# Designing a minibinder for a Chromatiaceae DUF6843 domain-containing protein

A surface that mixes nonpolar side chains, charges and backbone polar groups poses an awkward chemical problem: a binder must bury the first while compensating the others for the water they lose. The target here, a DUF6843 domain-containing protein from Chromatiaceae, presents such a mixture across its strands and loops. Every structure and every statement about binding below comes from computation, not measurement.

Target sequence: MTTTFTLPNFKSILLCSFASALLSYSLTACSDPVQQREAEHYILPANYVGAFYVIFDQASGEPLQYQHDARQYQIPANGVLLTQAKISEGAIAADKLRFFRQNAPEQLTEITSRWLTSIDTEQAYQDNTTYIFGGGPGVYSSSELKCDIHFRGFHIGTKSQILDEVNHFDIESFIRQNKLNCD

Starting 65-residue binder: EEEDEEELFSYNNARVRIYQNDGYVTFILEDDDIDIIFEFSRGTFEAIRDEFPEFFDRVLRRFRR

Predicted complex (target, then binder):
Amino acid sequence: MTTTFTLPNFKSILLCSFASALLSYSLTACSDPVQQREAEHYILPANYVGAFYVIFDQASGEPLQYQHDARQYQIPANGVLLTQAKISEGAIAADKLRFFRQNAPEQLTEITSRWLTSIDTEQAYQDNTTYIFGGGPGVYSSSELKCDIHFRGFHIGTKSQILDEVNHFDIESFIRQNKLNCD
Amino acid sequence: EEEDEEELFSYNNARVRIYQNDGYVTFILEDDDIDIIFEFSRGTFEAIRDEFPEFFDRVLRRFRR
């Protein structure tokens, strides 16, 4: 006697269908398929608070480094890493995107509390917990540039620190002041 | 003036959210067992959009007869 399993959980069906559509597109699109992204680790300086960025395709930037099968982004004290690496697009499991503070030469503390939503939408923040609040990838464009500058940006801090820091770091001003170019 | 975030679907613990940064769109798919982030540039997403209707047409043709 063969018994058909009960209908799979509706949420699992929807998520699988959506993911399958995107992956199926990647298999049929020869020139620019949806890619499985490599794992990424962000290493922040001791006690760093505020916005931090990686700016890609910078010939004078750091070469891409790997450790533990993951891209290693060592964020400098000013919060902006310039890298020769290209930004990656596509799918990444959330547990492959990891953030650390290096509080001592041999001491990394992982920051696991994270959200991607607007600060205004989260009610569950705890006063002294450090969070990663992420905007993720972005593009800076200007009529003075020959091409677009790609970056990833995030914020680290407690709820109050994130709220204070949001308005004080301007990636566009940084790009202009340092006369960064695109490749 | 607000973050450009939208929840496309939610049922129990499963949800699909979308938000947009300058030049990129992000989908966040999550439930108790699945937590996947998709990030596409505008150009990549437009390519997906342009090819998507053909996919639906192929599936729907299986029901015509």

The starting design has no reliably predicted binding mode. Each variant modifies the current lead and is compared with it, and substitutions always refer to the binder.

## Variant 1

With p.Ile28Tyr and p.Phe38Val, predicted affinity rises. A defined complex emerges, with Tyr28 in binder strand 3 against target Thr117 and Val38 in strand 4 against target Ala91. Compact, β-branched valine may suit this close approach better than phenylalanine, although neither substitution is tested alone. Both enter the current lead.

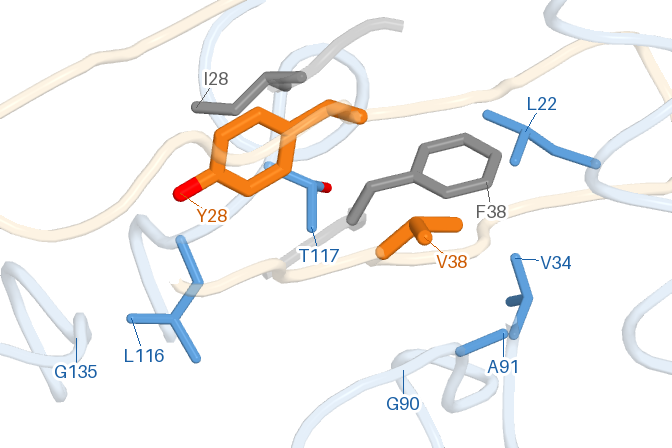
p.Phe38Val and p.Ile28Tyr near target Ala91 and Thr117, with old side chains gray, new ones orange and target residues blue. The close-ups each come from a single predicted structure, whose polar contacts are dashed; the text goes by what most predictions agree on, which may be fewer bonds.

## Variant 2

The pair p.Ile36Val and p.Glu39Asp is predicted to be neutral. In strand 4, Val36 only grazes target residues 91–94, as isoleucine does. Asp39 retains glutamate's salt bridges to target Arg37 and Arg152, backbone hydrogen bond to Gly90 and packing on Pro137, so the shorter acid evidently reaches. The binder shifts, gaining target Leu116 while losing contacts with residues 117–119. The current lead stands.

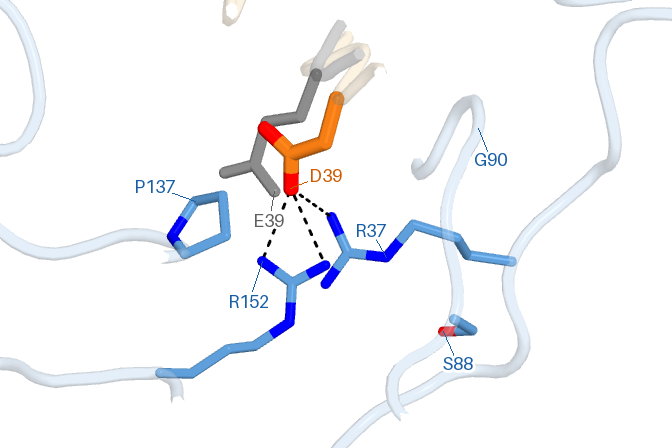
p.Glu39Asp beside target Arg37, Gly90, Pro137 and Arg152.

## Variant 3

Computed binding goes down with p.Tyr11Leu, p.Leu29Ile, p.Phe45Met and p.Phe63Ile. In helix 1, Met45 loses phenylalanine's packing on target Phe18, and in strand 3, Ile29 loses a faint contact with target Ala19. Positions 11 and 63 make no lasting contact before or after. Removing three aromatic rings may also loosen the binder's own packing. The variant is dropped.

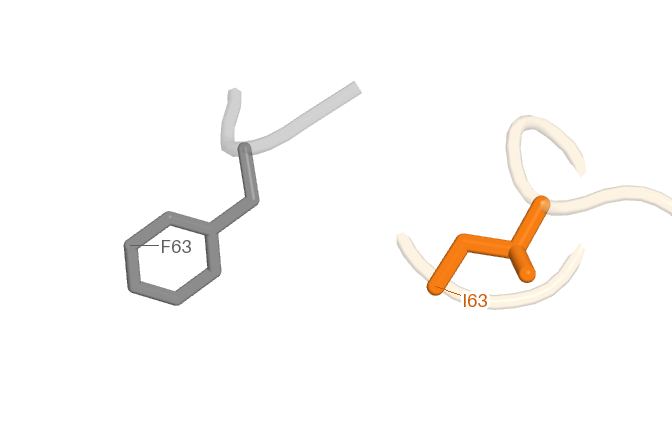
p.Phe63Ile, with the old binder overlaid on the new pose and no target residue close enough to draw.

## Variant 4

Combining p.Gly23Ala, p.Glu39Asp, p.Phe56Leu and p.Phe63Tyr is predicted to be beneficial. Ala23 gives a binder loop a methyl group to rest on target Val139, which glycine only brushes. In helix 2, Tyr63 meets target Ala91 where phenylalanine has no stable contact, while position 56 stays off the interface. Asp39 preserves glutamate's interactions.

As the binder moves, its Ile36 settles on target Ala93 and its Phe55 leaves target Leu22 and Tyr25. The new packing plausibly explains the gain, but credit cannot be divided. All four substitutions join the current lead.

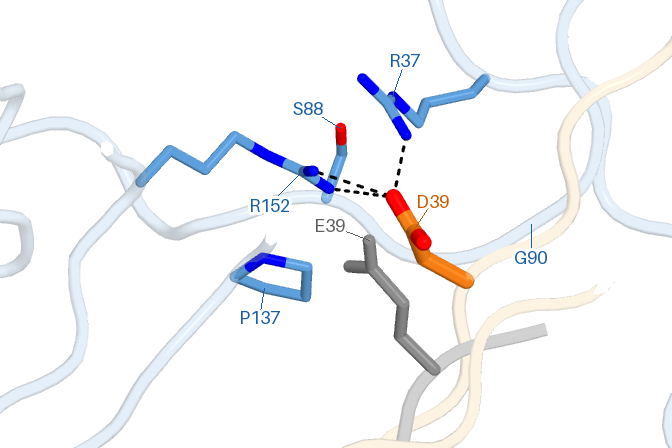
p.Glu39Asp among target Arg37, Ser88, Gly90, Pro137 and Arg152.

## Variant 5

Predicted affinity holds steady with p.Arg17Leu and p.Ile36Val. Position 17, in strand 2, trades a hydrogen bond to target Ser118 for packing on Thr117, and binder Glu6 takes over that hydrogen bond. Position 36 moves from target Ala93 to Ile92. These exchanges appear to balance, and neither substitution is kept.

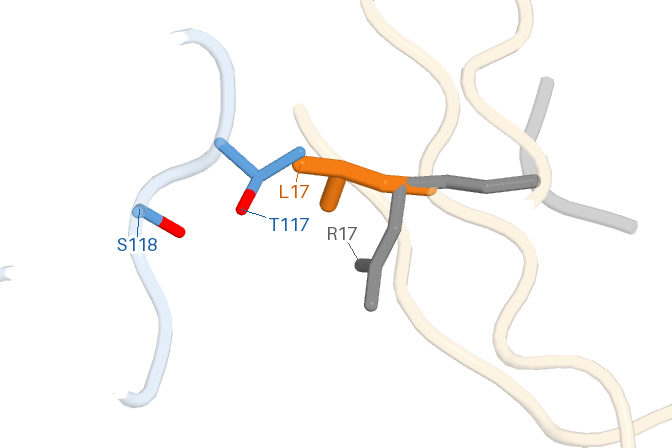
p.Arg17Leu next to target Thr117 and Ser118.

## Variant 6

On introducing p.Asn21Tyr, p.Ala23Thr and p.Arg42Phe, predicted affinity falls. Asn21, in strand 2, hydrogen-bonds to the backbone of target Pro137, whereas tyrosine makes only glancing contact. Thr23 still packs on target Val139, and position 42 remains clear of the target. The lost bond from a short amide is the likeliest visible cause. The current lead is unchanged.

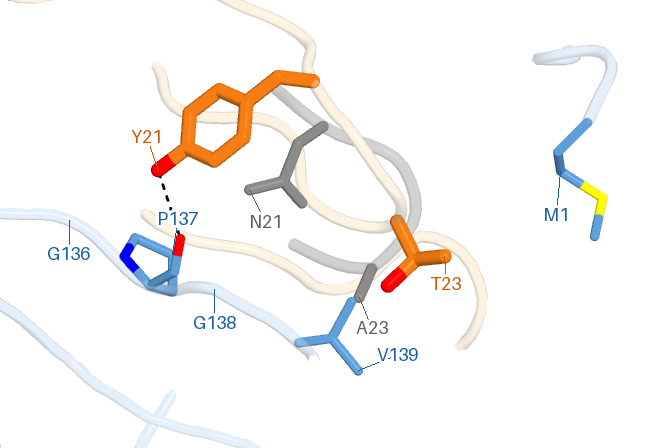
p.Asn21Tyr and p.Ala23Thr alongside target Pro137, Gly138 and Val139.

## Variant 7

Together, p.Ile18Val and p.Arg49Met are predicted to be deleterious. Position 18 never steadily touches the target, while Met49 in helix 1 finds target Phe18, which arginine does not. Binder Leu8 and Phe9 also gain contacts near the target's N-terminus, but binder Ile36 leaves target Ala93. The added packing may come at the expense of strand 4's fit. Both substitutions are discarded.

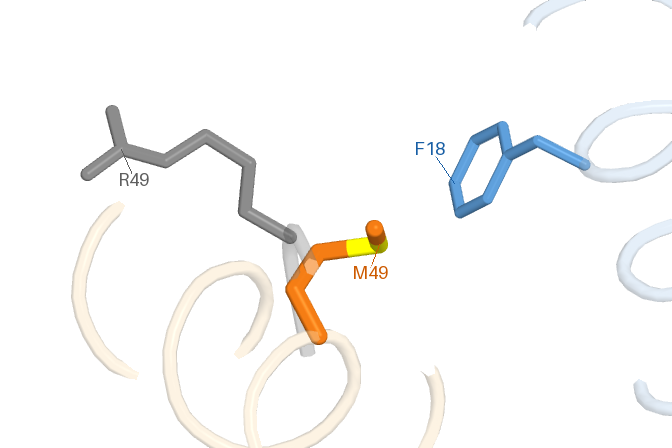
p.Arg49Met near target Phe18, with the old binder overlaid on the new pose.

## Variant 8

With p.Asp35Val, p.Val38Gln and p.Pro53Leu, computed binding goes down sharply. No reliable complex remains. In the current lead, Asp35 packs on target Ala94 and pairs with its backbone, Val38 covers target Ala91, and Pro53 in helix 2 has no stable contact. A longer, polar glutamine may fit poorly against Ala91, though the other substitutions could also be responsible. None is retained.

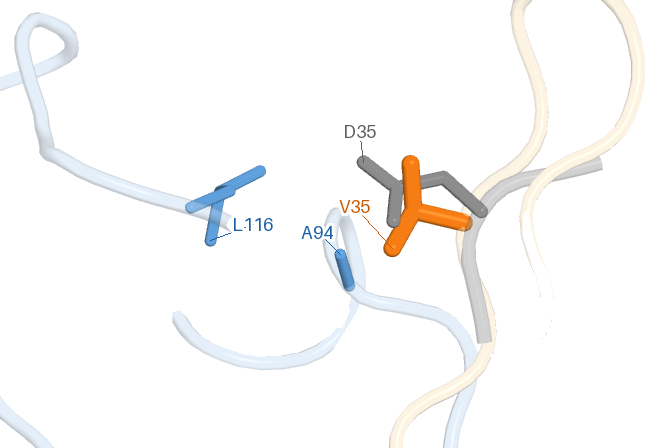
p.Asp35Val near target Ala94 and Leu116, with the variant overlaid on the earlier pose.

## Variant 9

Computed binding is essentially unchanged by p.Phe9Val and p.Asp22Tyr. Position 9, in strand 1, stays off the target. Unlike aspartate, Tyr22 reaches from its loop to pack on target Val139 and hydrogen-bond to Ser141. However, binder Tyr24, Asp35 and Ile36 lose packing on target Gly138, Ala94 and Ala93, respectively, perhaps cancelling the benefit. The current lead stays.

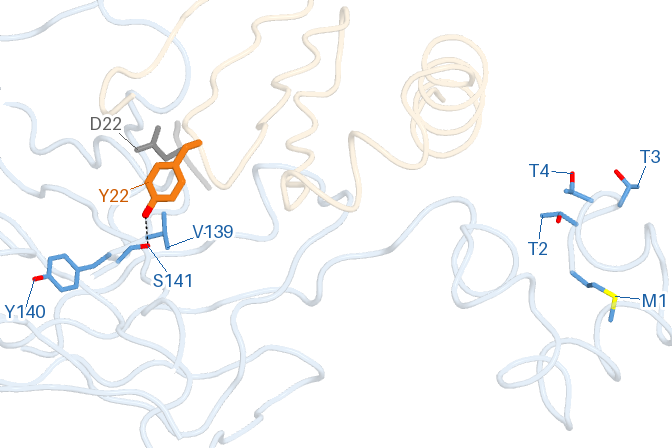
p.Asp22Tyr near target Val139, Tyr140 and Ser141.

## Variant 10

The set p.Phe9Asp, p.Phe52Leu and p.Pro53Lys is predicted to be strongly deleterious. The binding mode becomes uncertain, yet none of the original residues steadily touches the target, so contacts do not explain the result. A charge at position 9 or altered packing in helix 2 might disturb the binder's fold. The set is dropped.

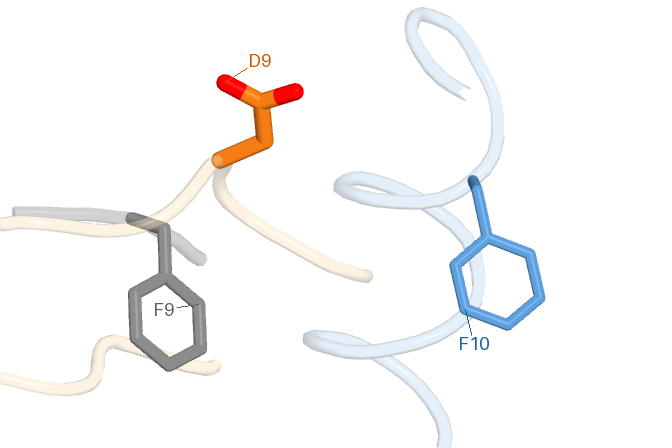
p.Phe9Asp near target Phe10.

## Variant 11

Predicted affinity falls steeply with p.Glu2Asp and p.Asp39Asn. The complex is no longer well defined. Glu2 lies in a loop with no lasting target contact, so suspicion rests on position 39. Asparagine cannot form aspartate's salt bridges to target Arg37 and Arg152, and may offer little in exchange. The current lead is kept.

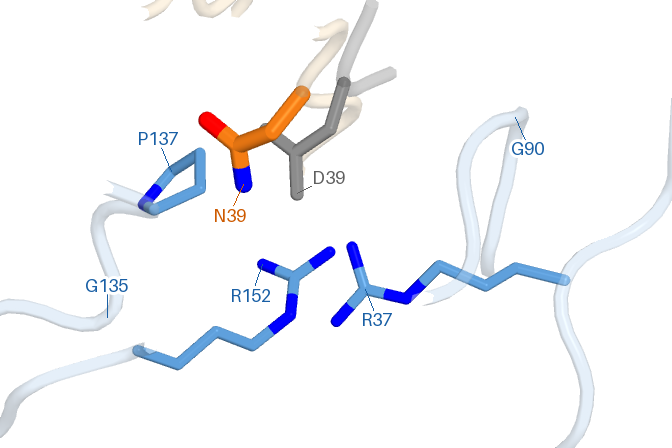
p.Asp39Asn by target Arg37, Gly90 and Arg152, with the variant overlaid on the earlier pose.

## Variant 12

For p.Phe27Val with p.Asp39Arg, computed binding goes down by a wide margin. No dependable pose is found. Arg39 would replace two salt bridges with likely repulsion from the same target arginines. Phe27 in strand 3 has no stable target contact, but shrinking it could weaken the binder's core. Neither substitution carries forward.

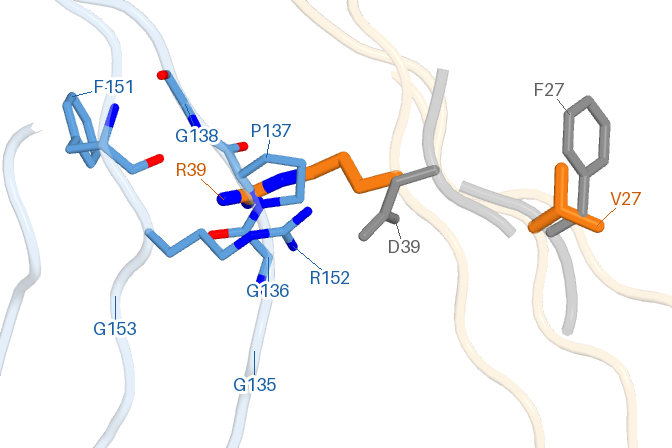
p.Asp39Arg and p.Phe27Val near target Pro137 and Arg152, with the variant overlaid on the earlier pose.

## Variant 13

With p.Tyr19Glu, p.Phe40Leu and p.Arg62Gln, predicted affinity rises substantially. In helix 2, Gln62 hydrogen-bonds to the backbone of target Val34, where arginine only skims Val34 and Gln36. Glu19 in strand 2 gains a faint contact with target Thr117, and Leu40 in strand 4 grazes target Glu89 as phenylalanine does. The well-placed neutral amide is a plausible contributor, but the pose also shifts and no substitution is isolated. All three enter the current lead.

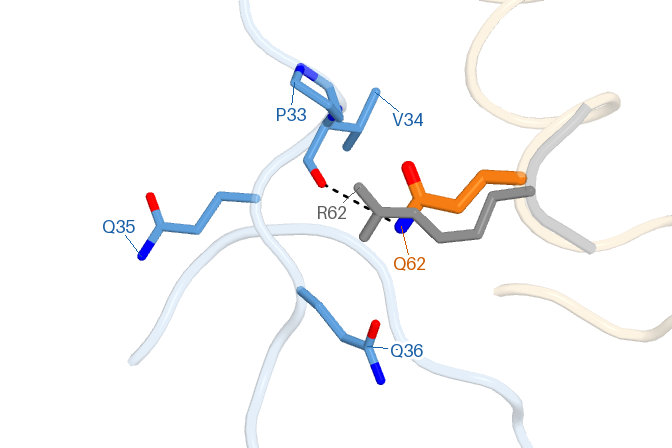
p.Arg62Gln beside target Pro33, Val34, Gln35 and Gln36.

## Variant 14

Adding p.Glu1Ser and p.Asp22Pro is predicted to be neutral. Both loop positions lack persistent target contacts before and after, which probably explains the tolerance. The current lead stands.

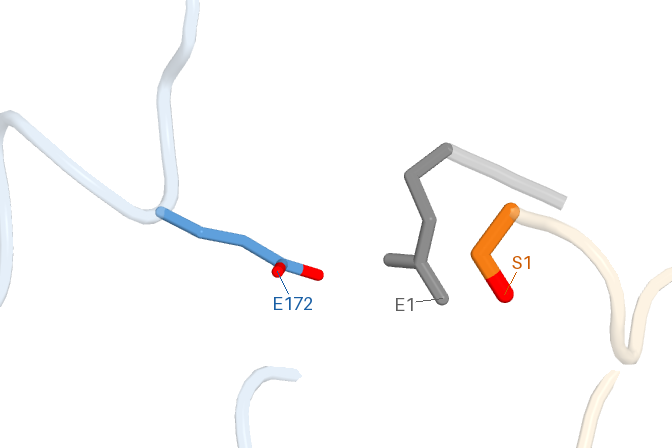
p.Glu1Ser near target Glu172.

## Variant 15

Predicted affinity stays level with p.Glu6Asp, p.Arg15Gln, p.Glu19Gln and p.Asp39Met. Positions 6 and 15 remain off the target, and Gln19 loses the faint Thr117 contact. Met39 gives up both salt bridges but keeps the backbone bond to target Gly90 and packs on Ile87, Glu89 and Pro137. Binder Tyr28 also gains target Leu116. Nonpolar packing can apparently replace charge pairing here, an option the shorter, polar asparagine presumably lacks. The variant is not adopted.

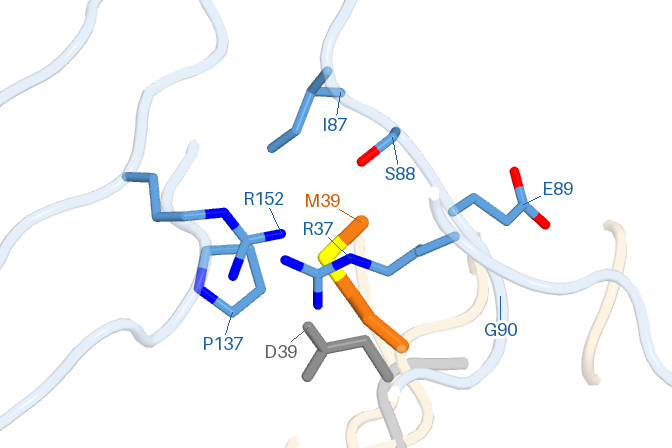
p.Asp39Met among target Arg37, Ile87, Glu89, Pro137 and Arg152.

## What the predictions favor

The best design is variant 13, which includes the substitutions of variants 1 and 4. Its modelled interface is confident, and its predicted binding far exceeds that of the start.

Final sequence: EEEDEEELFSYNNARVRIEQNDAYVTFYLEDDDIDIIVDLSRGTFEAIRDEFPEFLDRVLRQYRR

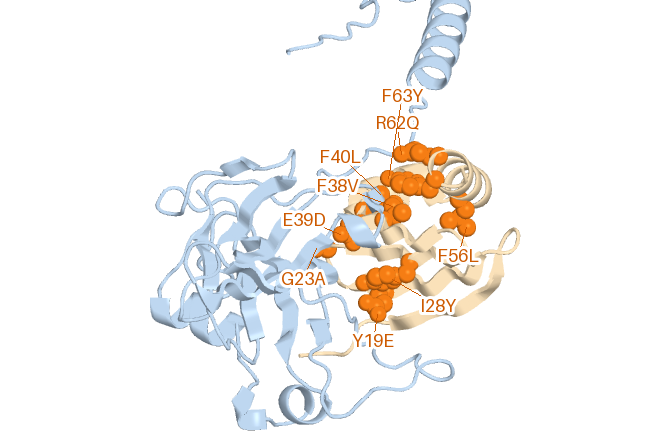
The final complex, with the target pale blue, the binder pale orange and side chains that differ from the start as orange spheres.

The predictions favor an interface built on binder strand 4, with residues 35, 37 and 39 pairing backbone to backbone with target Ala94, Ile92 and Gly90. Compact branched side chains suit the target's alanines: isoleucine or valine at 36 and valine at 38. Position 39 accepts an acid facing target Arg37 and Arg152, or a methionine that packs nearby.

Around this strand, the favored design uses Asn21 to bond to the target Pro137 backbone, a small Ala23 on target Val139, and aromatic Tyr24 against target Ile87, Pro137 and His150. Binder Ser41 and Thr44 hydrogen-bond to target Glu89, and Leu8 covers target Ile119. From helix 2, nonpolar Phe55 and Val59 pack on target Val34, while Gln62 and Tyr63 bond to the target backbone at Val34 and Ala91.

The predictions argue against asparagine or arginine at binder position 39, glutamine at 38, tyrosine at 21, and peripheral packing that unseats strand 4. They also suggest caution in replacing aromatic residues away from the interface. Each warning comes from combined substitutions and remains an inference.